# Substitutions in an antibody Fv against mouse preY

The target is mitochondrial protein preY from Mus musculus.

Target sequence: CSDQSERAEQPHTFHPALLQFLVCPLSKKPLRYEASTNELVNEELGIAYPIIDGIPNMIPQAARTTRQNEKQEEAEQP

Starting Fv, with each chain numbered sequentially: VH: QVQLVQSGAEVKKPGASVKVSCKAFGYTFTDHVIHWVRQAPGQGLEWVGWIDAEDGETNYAQKFQGRVTMTRDTSISTAYMELSRLRSDDTAVYYCARYSGDKEITAIWGQGTMVTVSS VL: DIQMTQSPSSVSASVGDRVTIACRASESITYALNWYQQRPGKAPQLLIYAADNLASGVPSRFSGSGSGTDFTLTINSLQPEDFATYYCQQVIYLPLTFGGGTKLEIK

Predicted structure:
């Protein structure tokens, strides 16, 4: 398995209160926990860092675009 | 100026309790968490726990669970740490700290409170 | 609990030297690592946050690097005020844990 499974029998759970210690490595601004996607979100930059096995991957290369980019087109088709 | 000012040194006997205070100045007390960290003489730093000043929610390191109580009084912007059933290995300087900031991470530490536990 | 191992436990150096201090986490902590400087008799002061970000007012001779489990603090061109004890701390898993410290002494 990948690095996210290092402690498979005792996986860590990210505690959202730990956000008090964290900033985005790109903007140095606070992050928000998004439970629906399990990510730490920088709303100002419109990016998110994934949480894999309770570990936020806060490397600039791991940042992904958020709903800011996803919402530029609202035309949904069933 | 943002600062945290702690109560003075304490000398206690084993089995007693101690309550250390940490008064905040220069910022909105309820916007931040207060951490408590201790350091035994000549030793490293050890996290005791935190209290969220807004709602009083706490988290304690397991080793202190059942002996530590963290509280706060928002009307005077003061956090407290009470440690009960003291033993000699609780002798340490106890620091309060506020981590966080609106633009960058800052850490503001109190000056420390020496607690000495001896017979 | 995540164990933080610092090495060396002490180092002797002269003013002007370059010093590197290592910190290893027992499990990945991504970038969630702080470095602190503690001068004798004083409270710790935040030096580096999020592995490589200098705290406000910290001289540029300090730098941090690393991610995951292996981290370093580097001090270029030591000054007399840099002789202190340095601690790393992981800030992503409860309980928060510090390394054992590295005492930097004048040679």
């Amino acid at each position: 398995c990948s690095d996210q499974s290092e402690r498979a029998e005792q996986p860590h759970t990210f505690h959202p209160a730990l956000l008090q210690f964290l900033v985005c490595p790109l903007s140095k601004k606070p992050l928000r926990y998004e439970a629906s996607t399990n990510e730490l979100v920088n709303e100002e930059l419109g990016i998110a860092y994934p949480i894999i096995d309770g570990i936020p991957n806060m490397i600039p290369q791991a940042a992904r675009t958020t709903r800011q980019n996803e919402k530029q087109e609202e035309a949904e088709q069933p | 100026q943002v600062q945290l000012v702690q109560s003075g040194a304490e000398v206690k006997k084993p089995g007693a309790s101690v309550k250390v205070s940490c008064k905040a100045f220069g910022y909105t007390f309820t916007d931040h968490v207060i951490h408590w960290v201790r350091q035994a003489p000549g030793q490293g730093l050890e996290w005791v726990g935190w209290i969220d000043a807004e709602d009083g929610e706490t988290n304690y390191a397991q080793k202190f669970q059942g002996r530590v109580t963290m509280t706060r009084d928002t009307s005077i912007s003061t956090a407290y740490m009470e440690l009960s059933r003291l033993r000699s290995d609780d002798t340490a300087v106890y620091y309060c700290a506020r981590y966080s900031g609106d633009k960058e991470i800052t850490a503001i530490w109190g000056q420390g409170t020496m607690v000495t536990v001896s017979s | 609990d995540i164990q933080m191992t610092q090495s060396p436990s002490s180092v002797s150096a002269s003013v002007g030297d370059r010093v590197t201090i290592a910190c290893r986490a027992s499990e990945s902590i991504t970038y969630a690592l702080n470095w602190y400087q503690q001068r004798p008799g004083k409270a710790p002061q935040l030096l580096i946050y999020a592995a490589d970000n200098l705290a406000s007012g910290v001289p540029s001779r300090f730098s941090g690097s690393g991610s995951g489990t292996d981290f370093t603090l580097t001090i270029n061109s030591l000054q007399p005020e840099d002789f202190a004890t340095y601690y790393c701390q992981q800030v992503i898993y409860l309980p928060l844990t510090f390394g054992g410290g590295t005492k930097l002494e004048i040679k």

All structures and binding effects described here are computed predictions, and none has been measured.

1. Serine goes in place of L:Thr30 in CDR-L1 (L: and H: mark the binder's light and heavy chains, and target residues have no prefix). The starting design has no reliable pose on the target, so the threonine's contacts are unknown. If tested, this substitution is expected to come out about level with the start. The variant cannot be placed reliably either, and the start remains the incumbent, the best design so far.

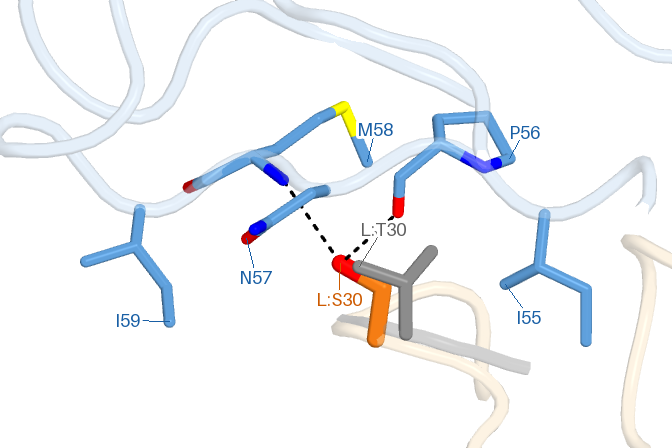
Serine (orange) in place of L:Thr30 (gray), with target residues Ile55 to Ile59 (blue). Here and below, any dashes link polar atoms that lie close in one sampled model; the text follows the consensus of the predictions, so the two can differ.

2. This round puts aspartate in place of L:Asn53 in CDR-L2 and phenylalanine in place of L:Tyr93 in CDR-L3. Neither original residue has assignable contacts. Introducing the pair leaves predicted affinity essentially unchanged. The pose is still uncertain and offers no explanation, and neither substitution is kept.

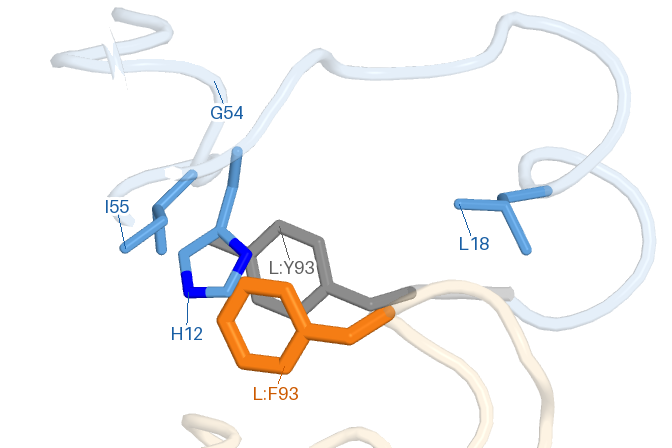
Phenylalanine in place of L:Tyr93, with target residues His12, Leu18, Gly54 and Ile55.

3. Leucine goes in place of H:Ile105 in CDR-H3, and valine in place of L:Tyr93, again with no known contacts beforehand. The predicted affinity conferred by the pair far exceeds that of the incumbent, and both are carried forward. The complex now has a defined pose, with H:Leu105 against Phe21 and L:Val93 against His12, Thr13 and Ile55. A compact valine may fit where an aromatic ring does not, and leucine's branching may suit the Phe21 ring, but the two contributions cannot be separated.

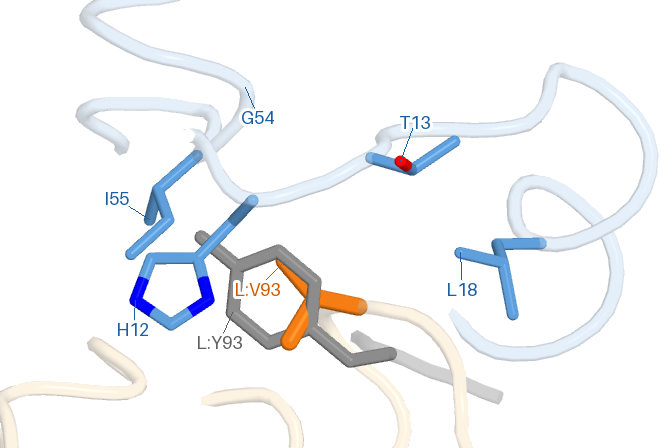
Valine in place of L:Tyr93, with target residues His12, Thr13, Leu18, Gly54 and Ile55.

4. Histidine goes in place of H:Tyr99, a CDR-H3 residue resting on Phe21, and tyrosine in place of L:Ile92, a CDR-L3 residue contacting Leu22 and Pro56. Modelled affinity after these substitutions stands far below that of the incumbent, and they are dropped. The defined pose disappears. Tyrosine may be too bulky for the space between Leu22 and Pro56, or the smaller, more polar histidine may be a poorer partner for Phe21.

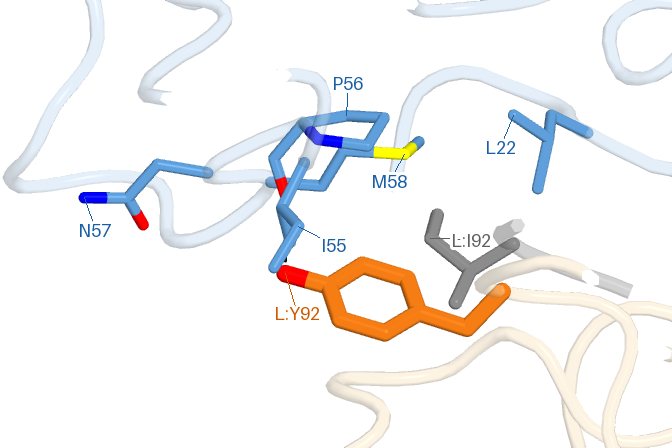
Tyrosine in place of L:Ile92, with target residues Leu22 and Ile55 to Met58.

5. Serine goes in place of L:Thr30, which now lies against Met58, and threonine in place of L:Ala55, a CDR-L2 residue with no lasting target contact. The predicted outcome is a gain of affinity, and the variant becomes the incumbent. L:Ser30 keeps the Met58 contact and adds hydrogen bonds to the backbone of Pro56 and Met58, while L:Thr55 does not engage the target. Without threonine's methyl group, the hydroxyl may reach this target loop more easily. That points to serine, although it is not isolated here and makes little difference in round 1, where the pose is undefined.

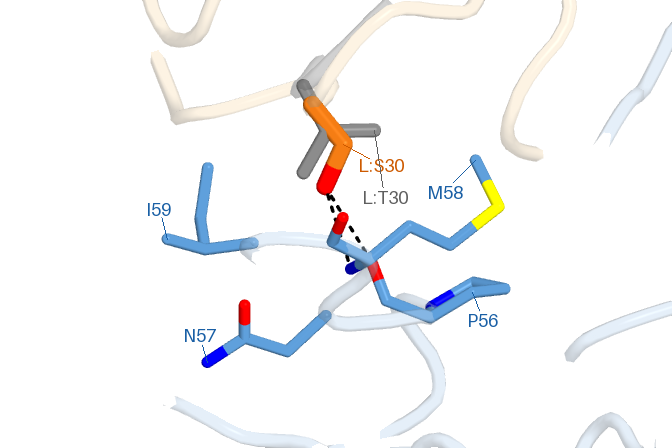
Serine in place of L:Thr30, with target residues Pro56 to Ile59.

6. Alanine goes in place of H:Asn59, a CDR-H2 residue that only grazes His15. The substitution makes no appreciable difference to predicted binding and is not kept. Alanine has no consistent target contact. L:Leu96 takes over from L:Leu94 against Leu18, and L:Ile2 loses His12. The asparagine's marginal contact probably contributes little.

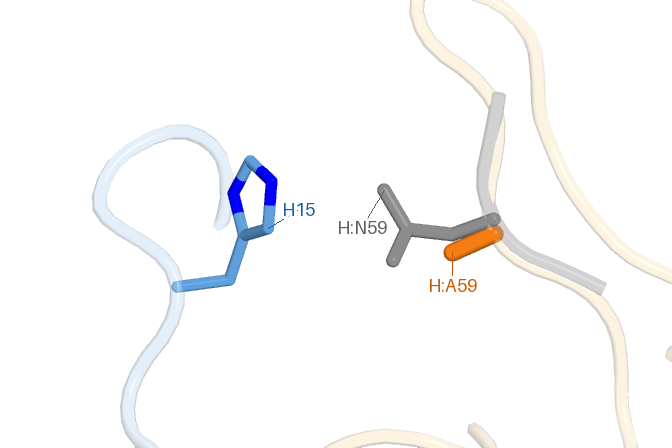
Alanine in place of H:Asn59, with target residue His15.

7. Glycine goes in place of L:Ala32, a CDR-L1 residue that brushes Leu22, and valine in place of L:Ile92, which now sits against Ile55 and Pro56. If tested, the pair is predicted to come out roughly level with the incumbent, which stays. Glycine still brushes Leu22, and valine makes only light contacts, including Leu18, Leu22, Ile55 and Pro56. Elsewhere, H:Leu105 gains Gln20 and L:Leu96 loses Phe21, among other shifts. Both substitutions may be tolerated because they add no bulk and valine retains isoleucine's beta branch.

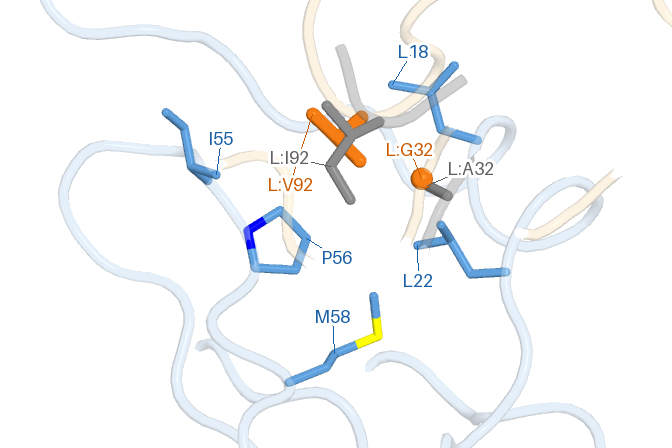
Valine in place of L:Ile92 and glycine in place of L:Ala32, with target residues Leu18, Leu22, Ile55, Pro56 and Met58.

8. Asparagine goes in place of L:Ser30, which hydrogen-bonds to the Pro56 and Met58 backbone, and serine in place of L:Val93, which contacts His12 and Ile55. Introducing them sharply decreases computed affinity, and neither is retained. Asparagine preserves the hydrogen bonds and adds a contact with Asn57. L:Ser93 only skims its target neighbours, however, and the adjacent L:Leu94 loses His15 and Leu18. Weaker nonpolar packing by CDR-L3 is a plausible cause, though a cost from asparagine cannot be excluded.

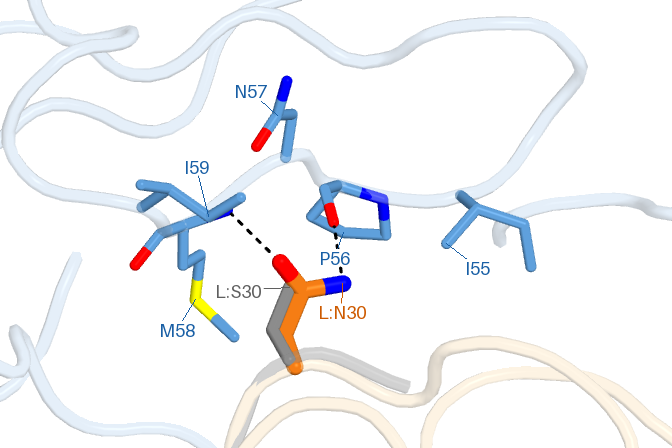
Asparagine in place of L:Ser30, with target residues Ile55 to Ile59.

9. This round puts methionine in place of L:Ala32, which just reaches Leu22. The predicted affinity conferred by methionine trails that of the incumbent by a wide margin, so alanine stays. Methionine makes fuller contact with Leu22 and L:Tyr31 gains Met58, but His12 loses its packing against L:Ile2 and L:Glu27 and its hydrogen bond to the latter. The long side chain probably lacks room and shifts the light chain, so more local contact comes at a cost elsewhere.

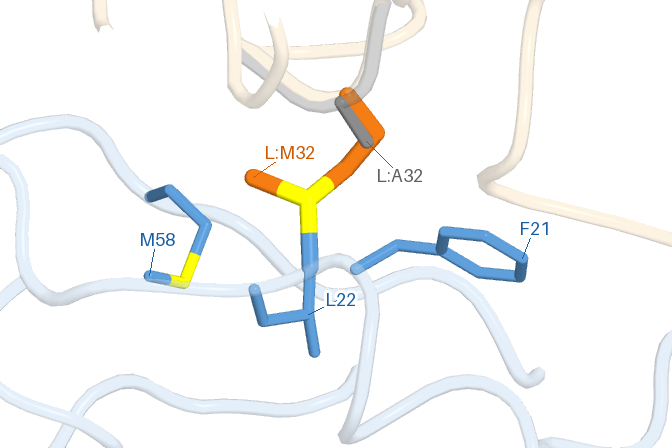
Methionine in place of L:Ala32, with target residues Phe21, Leu22 and Met58.

10. In CDR-L3, alanine goes in place of L:Val91, which contacts Phe21, and serine in place of L:Ile92, which contacts Ile55 and Pro56. Predicted affinity afterwards stands far below that of the incumbent, and the pair is discarded. Alanine still reaches Phe21, but serine makes only glancing contacts, including those with Ile55 and Pro56. Both substitutions remove nonpolar surface from a hydrophobic patch, which probably accounts for the loss.

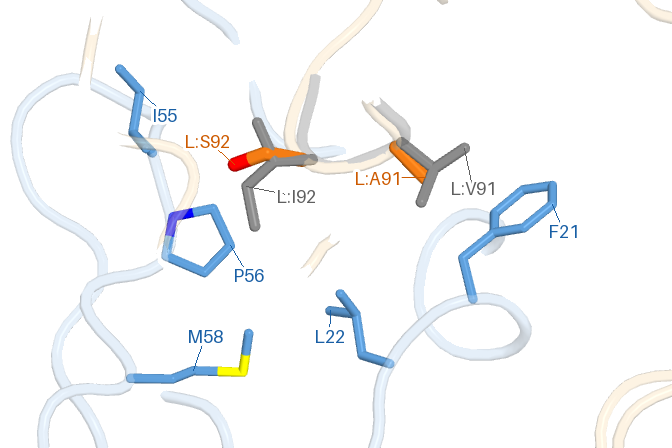
Serine in place of L:Ile92 and alanine in place of L:Val91, with target residues Phe21, Leu22, Ile55, Pro56 and Met58.

11. Leucine alone goes in place of L:Ile92, the partner of Ile55 and Pro56. The predicted outcome is a loss of affinity, so isoleucine stays. Leucine keeps both contacts and adds Leu22, while L:Tyr31 gains Ile59 and Pro60 and L:Asn53 hydrogen-bonds to Lys28. However, L:Ile2, L:Glu27 and L:Val93 all lose their packing against His12. Since leucine and isoleucine are isomers, shape is the likely cause: moving the branch point may tilt the light chain away from His12.

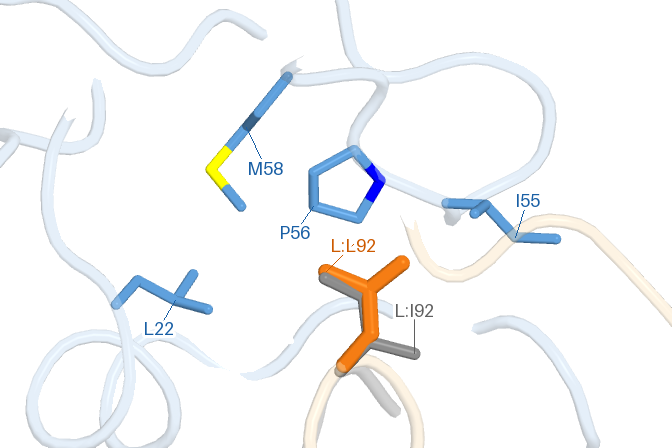
Leucine in place of L:Ile92, with target residues Leu22, Ile55, Pro56 and Met58.

12. Tryptophan goes in place of L:Ala32, which lightly touches Leu22, and tyrosine in place of L:Val93, which lies against His12 and Ile55. The pair makes predicted binding much weaker and is not kept. No dependable pose remains from which to read contacts. Crowding at either position would fit the results for methionine in round 9 and for the aromatic residues at L:93 in rounds 1 and 2.

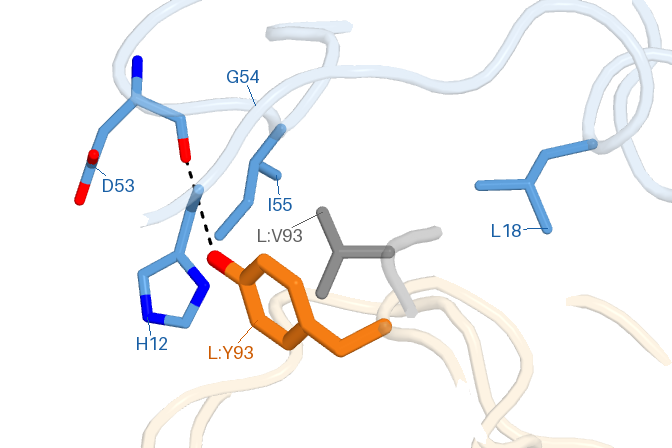
Tyrosine in place of L:Val93, with target residues His12, Leu18, Asp53, Gly54 and Ile55.

13. Glutamate goes in place of H:Tyr99, which rests on Phe21, and methionine in place of L:Ser30, which bonds to the Pro56 and Met58 backbone. If tested, this variant is expected to come out behind the incumbent, which stays. Glutamate still contacts Phe21, and H:Val33 gains Gln20. Methionine lies along Asn57, Met58 and Ile59 without serine's hydrogen bonds. The loss may reflect those missing bonds, the charge placed beside a hydrophobic ring, or both.

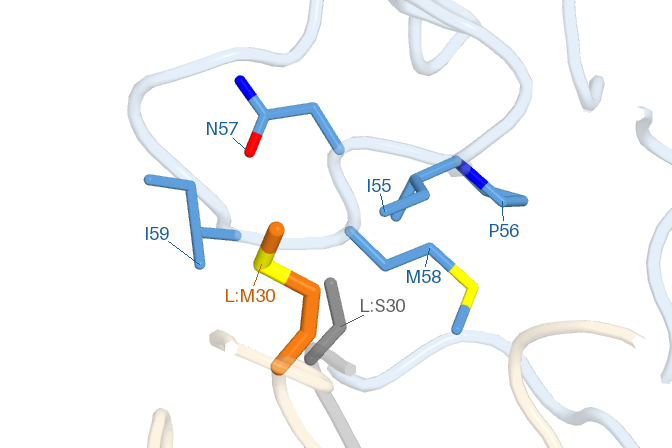
Methionine in place of L:Ser30, with target residues Ile55 to Ile59.

14. Leucine goes in place of H:Val33, a CDR-H1 residue with no persistent target contact. Introducing it increases predicted affinity, and the variant becomes the incumbent. Leucine just reaches Ala17, in a target helix. The longer side chain may fill a small gap, although so light a contact does not fully explain the gain.

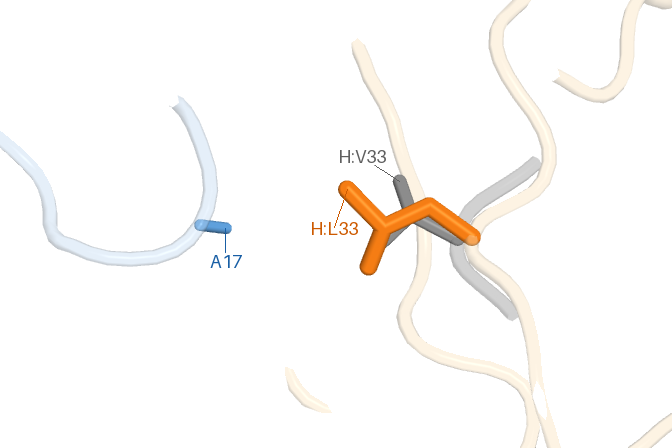
Leucine in place of H:Val33, with target residue Ala17.

15. Valine goes in place of L:Ser30, the hydrogen-bond partner of Pro56 and Met58, and serine in place of L:Leu94, a CDR-L3 residue lying against His15 and Leu18. The modelled affinity conferred by the pair falls far short of the incumbent's, and both are dropped. Valine contacts Met58 but has no hydroxyl to bond with, L:Ser94 loses steady contact with the target, and L:Glu27 releases His12. Each substitution removes an interaction, so both may contribute.

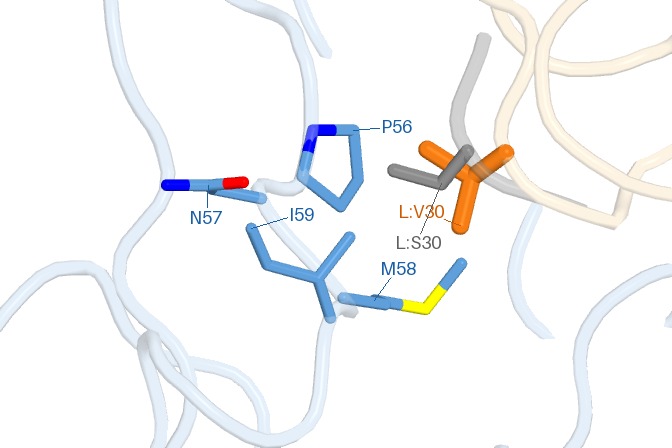
Valine in place of L:Ser30, with target residues Pro56 to Ile59.

The best design overall is that of round 14, which differs from the start by H:Leu33, H:Leu105, L:Ser30, L:Thr55 and L:Val93. It is predicted to bind far better than the start, and its interface is modelled with moderate confidence.

Final Fv: VH: QVQLVQSGAEVKKPGASVKVSCKAFGYTFTDHLIHWVRQAPGQGLEWVGWIDAEDGETNYAQKFQGRVTMTRDTSISTAYMELSRLRSDDTAVYYCARYSGDKELTAIWGQGTMVTVSS VL: DIQMTQSPSSVSASVGDRVTIACRASESISYALNWYQQRPGKAPQLLIYAADNLTSGVPSRFSGSGSGTDFTLTINSLQPEDFATYYCQQVIVLPLTFGGGTKLEIK

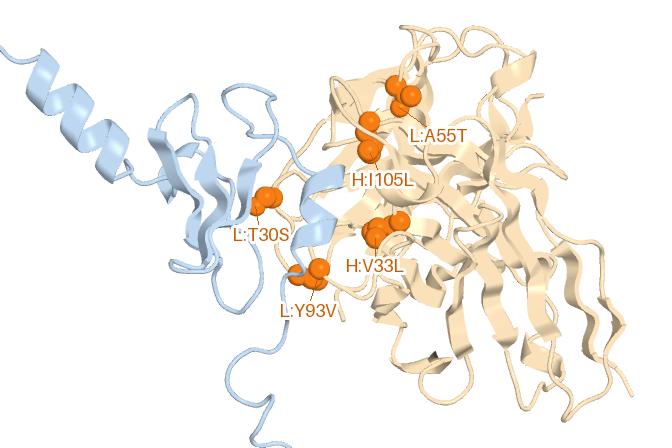
The whole final complex, with the target in pale blue, the binder in pale orange and side chains that differ from the start as orange spheres.

Against this target, the predictions favor a largely nonpolar, closely fitted surface. Phe21 is surrounded by the rings of H:His35 and H:Tyr99 and the aliphatic H:Leu105, L:Val91 and L:Leu96. H:Trp50 and L:Leu94 cover His15 and Leu18, and leucine is preferred to valine at H:33, near Ala17. Beta-branched hydrophobic residues suit L:92 and L:93, which between them meet His12, Ile55 and Pro56. Polar contacts complete the site: L:Ser30 bonds to the backbone of Pro56 and Met58, and, at two positions not varied here, L:Glu27 hydrogen-bonds to His12 and L:Asp52 forms a salt bridge with Lys28.

The predictions also favor keeping L:32 small, and they argue most directly against methionine there and leucine at L:92, each tested alone. Paired substitutions suggest, less firmly, avoiding aromatic residues at L:32, L:92 and L:93, serine from L:92 to L:94, nonpolar residues at L:30, and histidine or glutamate at H:99.